A binder for this site has to satisfy two kinds of chemistry at once. One part of the surface is greasy, with leucine, isoleucine, phenylalanine and methionine side chains that favor burial away from water. Around it lie charged residues of both signs and a polar loop, which want partners of their own. The target is a nuclear transport factor 2 family protein from Burkholderia gladioli, and the binder is a small helical protein of 63 residues. All structures and outcomes here are computed, not measured, so every effect on binding is a prediction.

Target: MDVSDKIQAIVDQAAIVSLSHDYASAVDQFDNARFLSLFSDDAIFVGHNGFRYSGRDKISAIVPGLKELFVSTWHAVHQVNVKISGDHATGETYCTARYISRSESRESEVTTMTIRYRDELVRFAEGWRFRCRRQCQTWMEIGPISVFRK

Starting binder, the first template: MKKLTEKELKALPKELMRFFMEQNIRYGDLESKSPEEKKEYERLKKEFEKLLDYVVAAEKINA

This is the structural model for those sequences.
Amino acid sequence: MDVSDKIQAIVDQAAIVSLSHDYASAVDQFDNARFLSLFSDDAIFVGHNGFRYSGRDKISAIVPGLKELFVSTWHAVHQVNVKISGDHATGETYCTARYISRSESRESEVTTMTIRYRDELVRFAEGWRFRCRRQCQTWMEIGPISVFRK
Amino acid sequence: MKKLTEKELKALPKELMRFFMEQNIRYGDLESKSPEEKKEYERLKKEFEKLLDYVVAAEKINA
Repeated sequence: MDVSDKIQAIVDQAAIVSLSHDYASAVDQFDNARFLSLFSDDAIFVGHNGFRYSGRDKISAIVPGLKELFVSTWHAVHQVNVKISGDHATGETYCTARYISRSESRESEVTTMTIRYRDELVRFAEGWRFRCRRQCQTWMEIGPISVFRK
Repeated sequence: MKKLTEKELKALPKELMRFFMEQNIRYGDLESKSPEEKKEYERLKKEFEKLLDYVVAAEKINA
């Protein structure tokens, strides 16, 4: 493998790792436009329970739903494992996600989910995109948390 | 498709996401569930796929 091929593999891996971090950032900012830009037009998001959001139109309902249900979300990205073959890749992202419920008091409820994302990615002219993101949850905790008020 | 009030339309993303979160909690370990529970999960999933179709259609009408 020549130097040009090695450089391309490094660039591709960095781009795919960035998609996992950009997902977390876009969701936590409730930035639906940025969130949707990470997915191909025919992408599928699959929840742990098997519920499918097929296509960007349906995926576009995810962030608005989170924003209406939670005052804040926090996705901490851990390991991102990537396997690239040409213009296709598979990925695995470990994540701890926290969802803070809306409340009138200083004490709110946090749902903490330990998530492993299993991803399929495709390179387009504009860059890499999620073709499929499957959310695989390992466990969940629900408990009280103190939050700052505005 | 049933026509909804403005209040009902604005509530749809919250209701869909609440269902998604509750299903993740209740059916997050589907392998440990009885055949009857797995069948009920599939019925509920089908119903909420229809709700998602409705949400997408309603947003296009409001665009």

In the modelled complex, two binder helices cover the site. On helix 1, Met17 sits among the target's Ile62, Gly65, Leu66 and Leu69, while Phe20 lies against Gly47, Phe51 and Tyr53. On helix 2, Asp53 and Lys60 form salt bridges with the target's Lys58 and Asp57. Each step below makes one replacement in the current template, and the template changes only when a variant ranks higher.

**Step 1: position 28**

Can the loop between the helices take a large side chain, as in p.Gly28Leu? It is expected to hurt badly, and the template stays. Gly28 of the binder uses its backbone to hydrogen-bond with the target's His48. With leucine, the model finds no placement it can trust. Glycine has no side chain, so leucine's added bulk may be what the loop cannot fit.

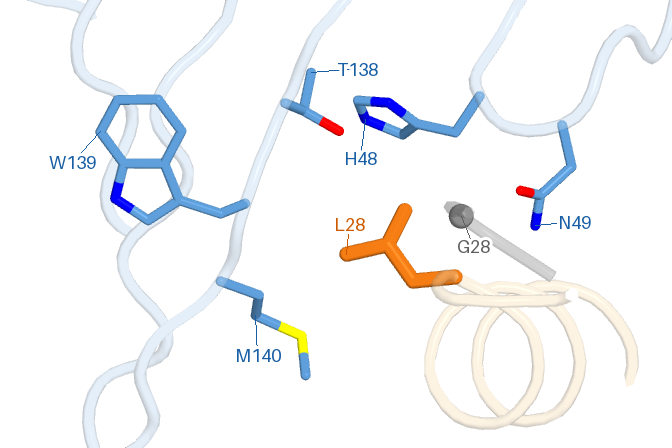
Close-up of p.Gly28Leu, with the old side chain in gray, the new one in orange and the target's His48, Asn49, Thr138, Trp139 and Met140 in blue. These views use one predicted model apiece and draw its polar contacts as dashes; the description keeps to bonds found in a majority of the models.

**Step 2: position 49**

Does a greasy side chain suit helix 2 beside a target phenylalanine, as p.Glu49Val proposes? This variant ranks far lower, so the template is unchanged. Glu49 of the binder rests against the target's Phe51, and valine might seem a natural neighbor for that ring. Yet the predicted complex loses its definition. The replacement removes a negative charge, but the listed contact alone does not explain so large a drop.

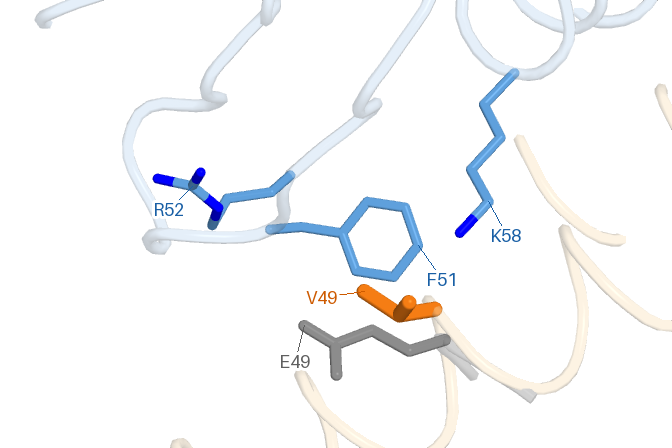
Close-up of p.Glu49Val, laid onto the earlier design's pose, near the target's Phe51, Arg52 and Lys58.

**Step 3: position 41**

What if a charged side chain takes the place of an aromatic one, in p.Tyr41Asp? The replacement is expected to hurt severely, and the template carries on as before. Tyr41, on helix 2, packs against the target's Asn49 and hydrogen-bonds to that residue's backbone through its side chain. Aspartate leaves the binding arrangement unresolved. It is smaller and lacks the ring, which probably costs the packing.

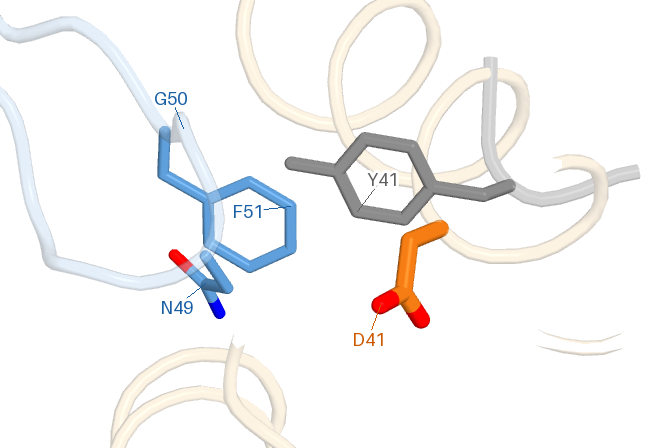
Close-up of p.Tyr41Asp, near the target's Asn49, Gly50 and Phe51.

**Step 4: position 60**

Can the far end of helix 2 do without its charge, as in p.Lys60Val? Predicted binding suffers greatly; the variant ranks far below the template, which is kept. Lys60 of the binder forms a salt bridge with the target's Asp57. Valine is uncharged and cannot form one, a likely part of the loss, and no reliable pose emerges.

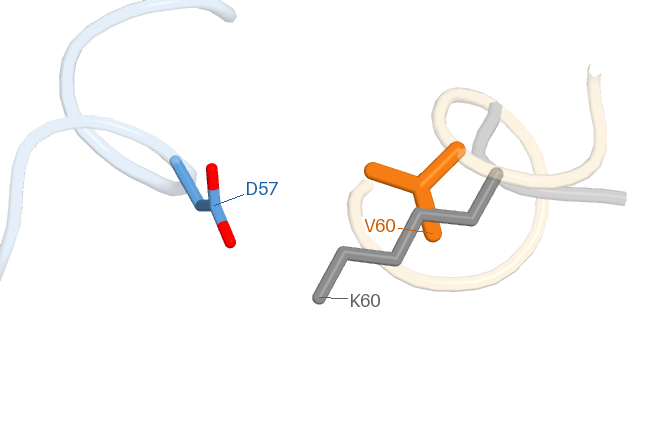
Close-up of p.Lys60Val, laid onto the earlier design's pose, near the target's Asp57.

**Step 5: position 53**

If the charge stays the same but the side chain grows by one carbon, as in p.Asp53Glu, does the interface notice? It does: the variant ranks far lower, and the template remains. Asp53, on helix 2, pairs with the target's Lys58 in a salt bridge. Glutamate could in principle do likewise, yet the model no longer places the binder with confidence. Since charge is unchanged, the extra length is the plausible culprit, though the contacts do not prove it.

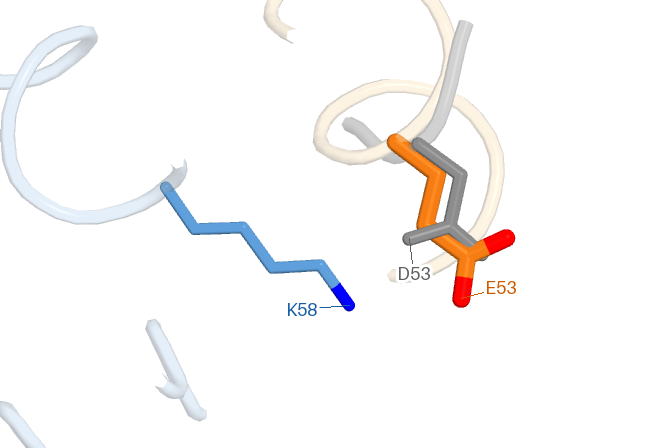
Close-up of p.Asp53Glu, laid onto the earlier design's pose, near the target's Lys58.

**Step 6: position 18**

Would an aromatic ring serve better than arginine on helix 1, next to a target leucine, in p.Arg18Phe? No: it is expected to hurt a great deal, and the template holds. Arg18 of the binder makes only a light contact with the target's Leu69. Phenylalanine is greasy and might be expected to like that neighbor, but the predicted pose becomes uncertain. The replacement also removes a positive charge, which may matter more than the slight contact suggests.

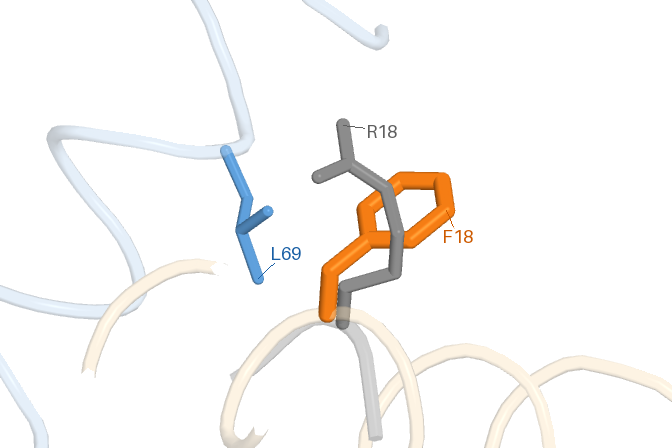
Close-up of p.Arg18Phe, near the target's Leu69.

**Step 7: position 18 again**

Does a small polar residue fare differently at the same place, as in p.Arg18Thr? It ranks far lower too, and the template is not replaced. The starting contact is the same faint touch on the target's Leu69, and threonine again leaves the model without a dependable complex. Threonine and phenylalanine differ in size and polarity, but both lack arginine's positive charge, so that loss remains a reasonable suspect.

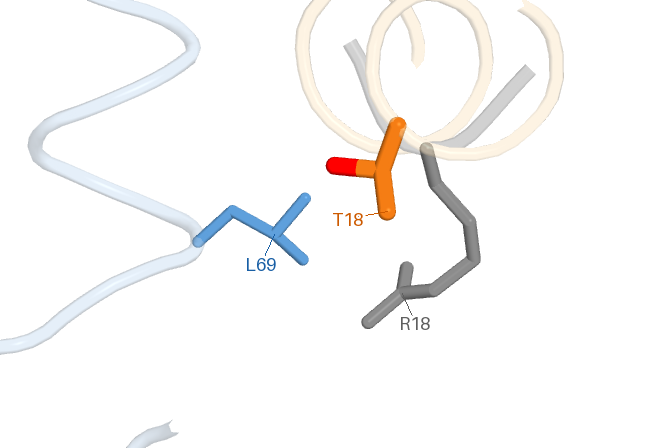
Close-up of p.Arg18Thr, laid onto the earlier design's pose, near the target's Leu69.

**Step 8: position 41 again**

Can a smaller, more polar ring replace the tyrosine, in p.Tyr41His? This replacement is expected to help greatly; the variant ranks far higher and becomes the new template. His41 keeps the side-chain hydrogen bond to the backbone of the target's Asn49, but now packs against Phe51 instead of Asn49. Elsewhere, the binder's Lys10 gains contact with the target's Glu68, and Met21 with Tyr99. Histidine is both aromatic and polar, which probably suits a spot where a loop backbone meets a phenylalanine.

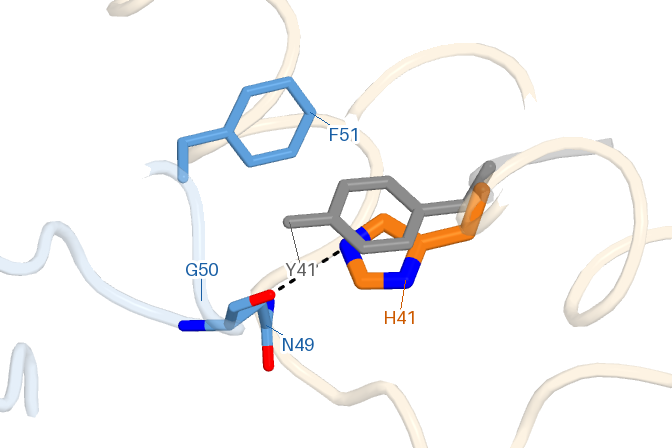
Close-up of p.Tyr41His, near the target's Asn49, Gly50 and Phe51.

**Step 9: position 52**

With histidine now at position 41, is there room for a bigger greasy residue on helix 2, in p.Leu52Phe? Apparently not: the variant ranks far lower, and the template from step 8 stays. Leu52 of the binder packs against the target's Tyr53 and Lys58. Phenylalanine is also greasy, but no convincing pose is found for it. Its larger size is the likeliest problem.

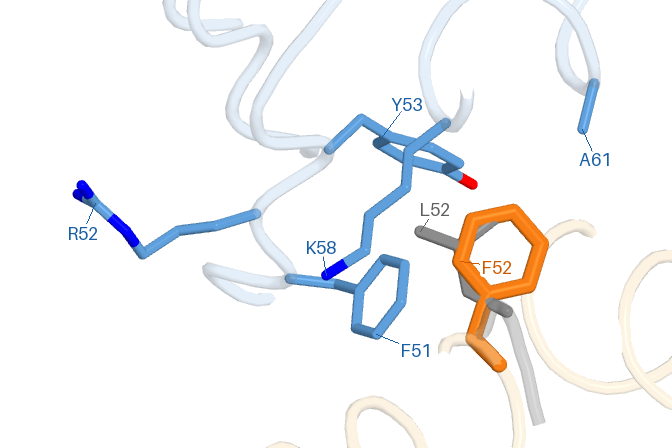
Close-up of p.Leu52Phe, near the target's Phe51, Arg52, Tyr53, Lys58 and Ala61.

**Step 10: position 14**

Helix 1 places a lysine beside an acidic residue and a leucine; would a large ring do more there, as in p.Lys14Trp? It is expected to hurt strongly, so the template persists. Lys14 of the binder lies along the target's Glu68 and Leu69. Tryptophan could cover the leucine, but it carries no positive charge to suit the glutamate, and the model loses its grip on the complex.

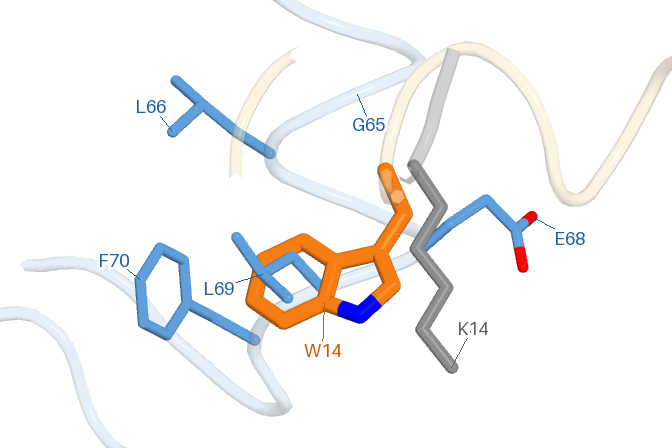
Close-up of p.Lys14Trp, laid onto the earlier design's pose, near the target's Gly65, Leu66, Glu68, Leu69 and Phe70.

**Step 11: position 18, without a side chain**

What remains if the arginine's side chain is removed altogether, in p.Arg18Gly? Very little benefit: the variant ranks far lower, and the template is retained. In this template Arg18 packs properly against the target's Leu69, whereas glycine leaves just a trace of that contact. Losing the long, charged side chain is consistent with the drop, and glycine may also loosen the helix.

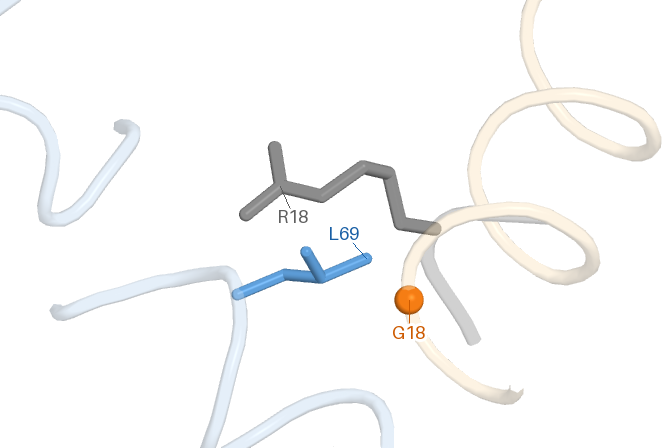
Close-up of p.Arg18Gly, near the target's Leu69.

**Step 12: position 48**

Is any greasy side chain good enough against the target's aromatic residues, as p.Phe48Leu asks? The prediction says no, with a far lower rank, and the template does not change. Phe48, on helix 2, packs against the target's Phe51 and Tyr53. Leucine is still greasy but has no ring, and the pose is no longer trustworthy. An aromatic side chain seems to be the better match here.

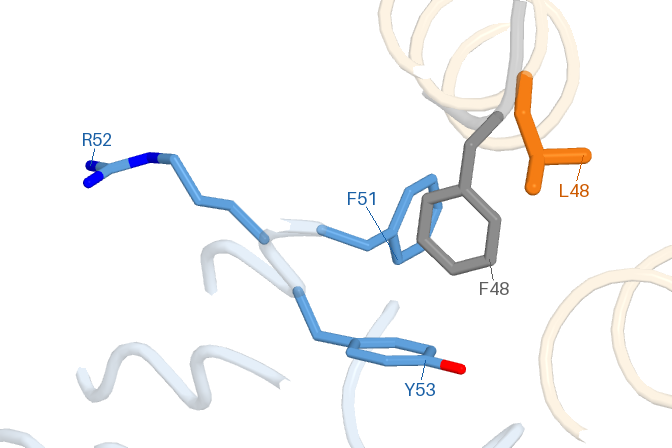
Close-up of p.Phe48Leu, near the target's Phe51, Arg52 and Tyr53.

**Step 13: position 23**

Does it matter whether the residue on helix 1 facing a phenylalanine is polar or greasy, in p.Gln23Leu? Hardly: the variant ranks level with the template, which is kept. Both glutamine and leucine pack against the target's Phe51. Other binder contacts shift: Met21 reaches Met113, Asn24 reaches Gln137 and Leu30 reaches Asn49, while His41 loses its hydrogen bond to the Asn49 backbone. These gains and losses may roughly cancel.

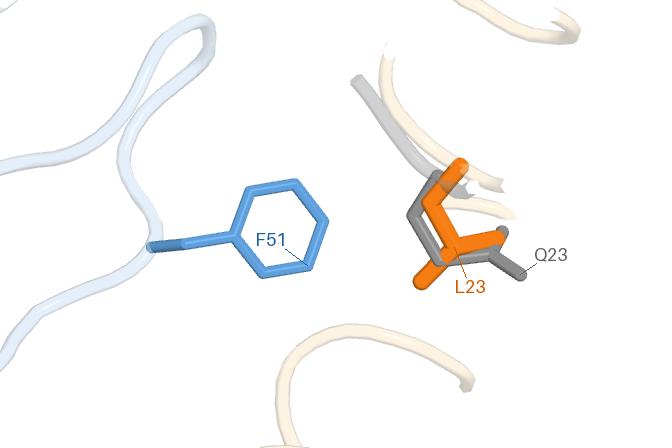
Close-up of p.Gln23Leu, near the target's Phe51.

**Step 14: position 49 again**

What does reversing the charge do, in p.Glu49Arg? It is expected to hurt badly, and the template stands. In this template Glu49 has no lasting contact with the target, yet arginine leaves the complex without a credible pose. Valine at this position, tried on the earlier template, fared just as poorly. Both replacements remove the negative charge, but the contacts do not show why that should matter.

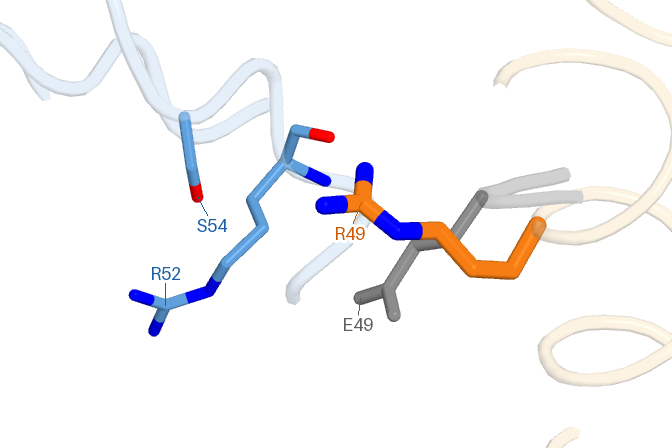
Close-up of p.Glu49Arg, laid onto the earlier design's pose, near the target's Arg52 and Ser54.

**Step 15: position 41 once more**

Could a small polar side chain do the histidine's job, in p.His41Thr? The variant ranks far lower, and histidine stays in the template. His41 hydrogen-bonds to the backbone of the target's Asn49 and packs against Phe51. Threonine is polar but has no ring to lay against the phenylalanine, and the predicted arrangement falls into doubt.

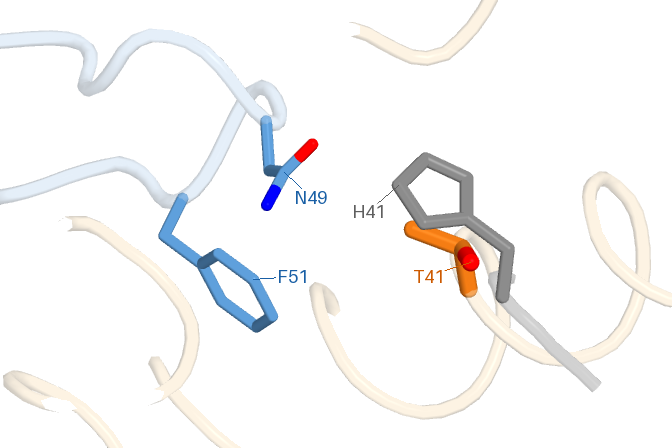
Close-up of p.His41Thr, near the target's Asn49 and Phe51.

**Step 16: position 24**

Does a longer version of the same amide gain anything on helix 1, as in p.Asn24Gln? The effect is neutral, and the template is kept. Asn24 of the binder hydrogen-bonds with the target's Gln135. Glutamine preserves that bond, adds one to the backbone of His48 and packs against Asn49. More contacts do not bring a higher rank here, and the contacts alone do not say why.

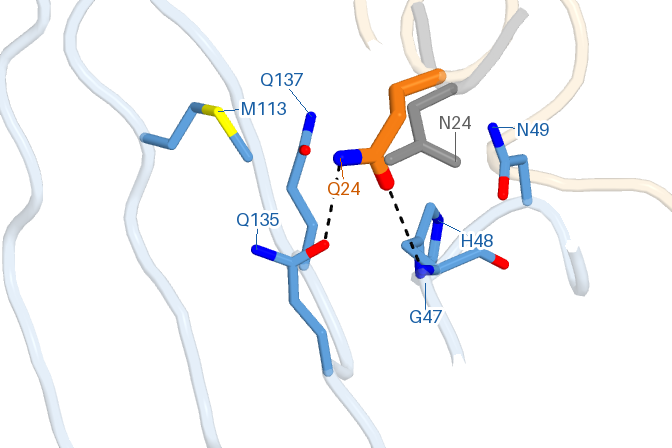
Close-up of p.Asn24Gln, near the target's Gly47, His48, Asn49, Met113, Gln135 and Gln137.

**Step 17: position 18, with a branched side chain**

If the neighbor is a leucine, might isoleucine please it, in p.Arg18Ile? It is expected to hurt severely, leaving the template in place. Isoleucine does pack against the target's Leu69, and against Glu68 as well, but the whole binder shifts. Met21 picks up Ile62, Gly65 and Leu66, while Lys10 lets go of Glu68, Pro13 of Pro64 and Lys14 of Leu69. As with the other three replacements here, the positive charge is gone, now beside an acidic residue.

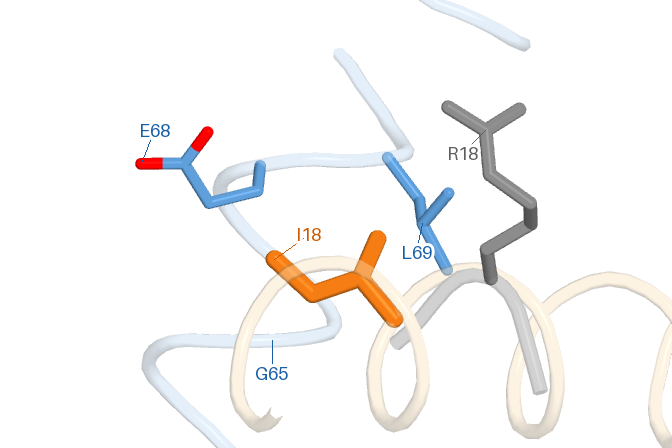
Close-up of p.Arg18Ile, with the old binder laid onto the new pose, near the target's Gly65, Glu68 and Leu69.

**Step 18: position 14 again**

How does the site respond to a negative charge in place of the lysine, in p.Lys14Asp? Poorly: the variant ranks far lower and the template is unaltered. Lys14 packs against the target's Glu68 and Leu69. Aspartate would bring like charge toward the glutamate, a probable source of repulsion, and the model offers no firm pose.

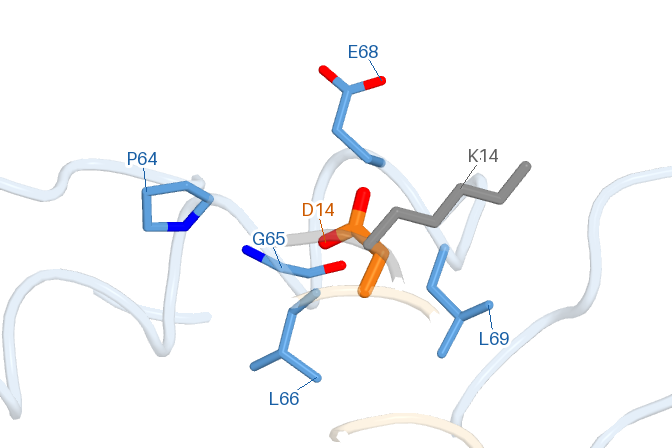
Close-up of p.Lys14Asp, laid onto the earlier design's pose, near the target's Pro64, Gly65, Leu66, Glu68 and Leu69.

**Step 19: position 20**

Can an acidic residue replace a ring that is packed against the target, in p.Phe20Asp? Yes: the replacement is expected to help, and the variant ranks higher and becomes the template. Phe20, on helix 1, packs against the target's Gly47, Phe51 and Tyr53. Asp20 gives up that packing and instead hydrogen-bonds with Asn49 and Tyr53 through its side chain, with a further bond from its own backbone to Asn49. A small, charged side chain plausibly suits these polar partners better than a greasy ring.

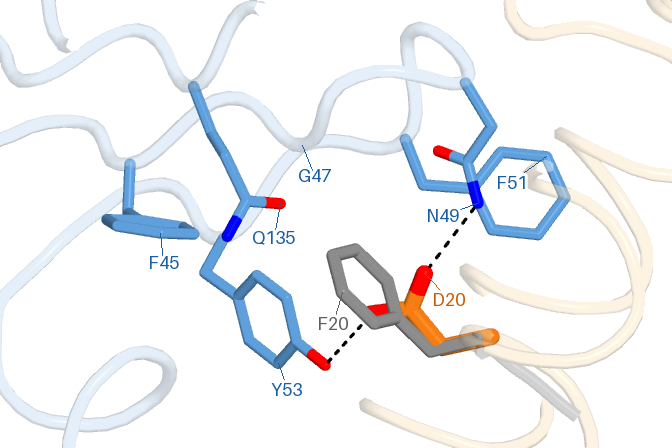
Close-up of p.Phe20Asp, near the target's Phe45, Gly47, Asn49, Phe51, Tyr53 and Gln135.

**The overall best**

The best design carries two replacements, p.Tyr41His and p.Phe20Asp. It ranks far higher than the starting binder, and its interface is modelled with confidence.

Best design: MKKLTEKELKALPKELMRFDMEQNIRYGDLESKSPEEKKEHERLKKEFEKLLDYVVAAEKINA

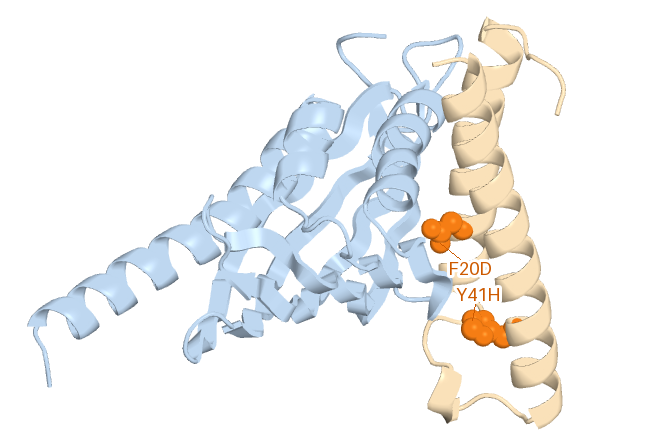
The whole final complex, with the target in pale blue, the binder in pale orange and the side chains that differ from the start as orange spheres.

**What this target wants from a binder**

The predictions favor a binder that matches each patch with its own chemistry. Facing the target's Asn49, Phe51 and Tyr53, they favor histidine at 41, aspartate at 20 and phenylalanine at 48. Position 41 appears to need a ring that is also polar, since aspartate and threonine both do badly there. Leucine at 52 seems to be the right size for its place by Tyr53 and Lys58.

Charge deserves equal care. Lysine at 14 suits the neighborhood of Glu68, while lysine at 60 and aspartate at 53 pair with Asp57 and Lys58; even lengthening that aspartate is expected to hurt. Arginine at 18 is best kept, as phenylalanine, threonine, glycine and isoleucine all rank far lower. Glutamate at 49 also looks worth keeping, though the reason is unclear. Glycine at 28 should stay small.

Positions 23 and 24 tolerate the one change tried at each. Met17 fills the greasy patch around Ile62, Leu66 and Leu69, but no replacement tests it. Above all, the predictions warn against adding grease simply because a greasy target residue is nearby, and against counting contacts as if more were always better.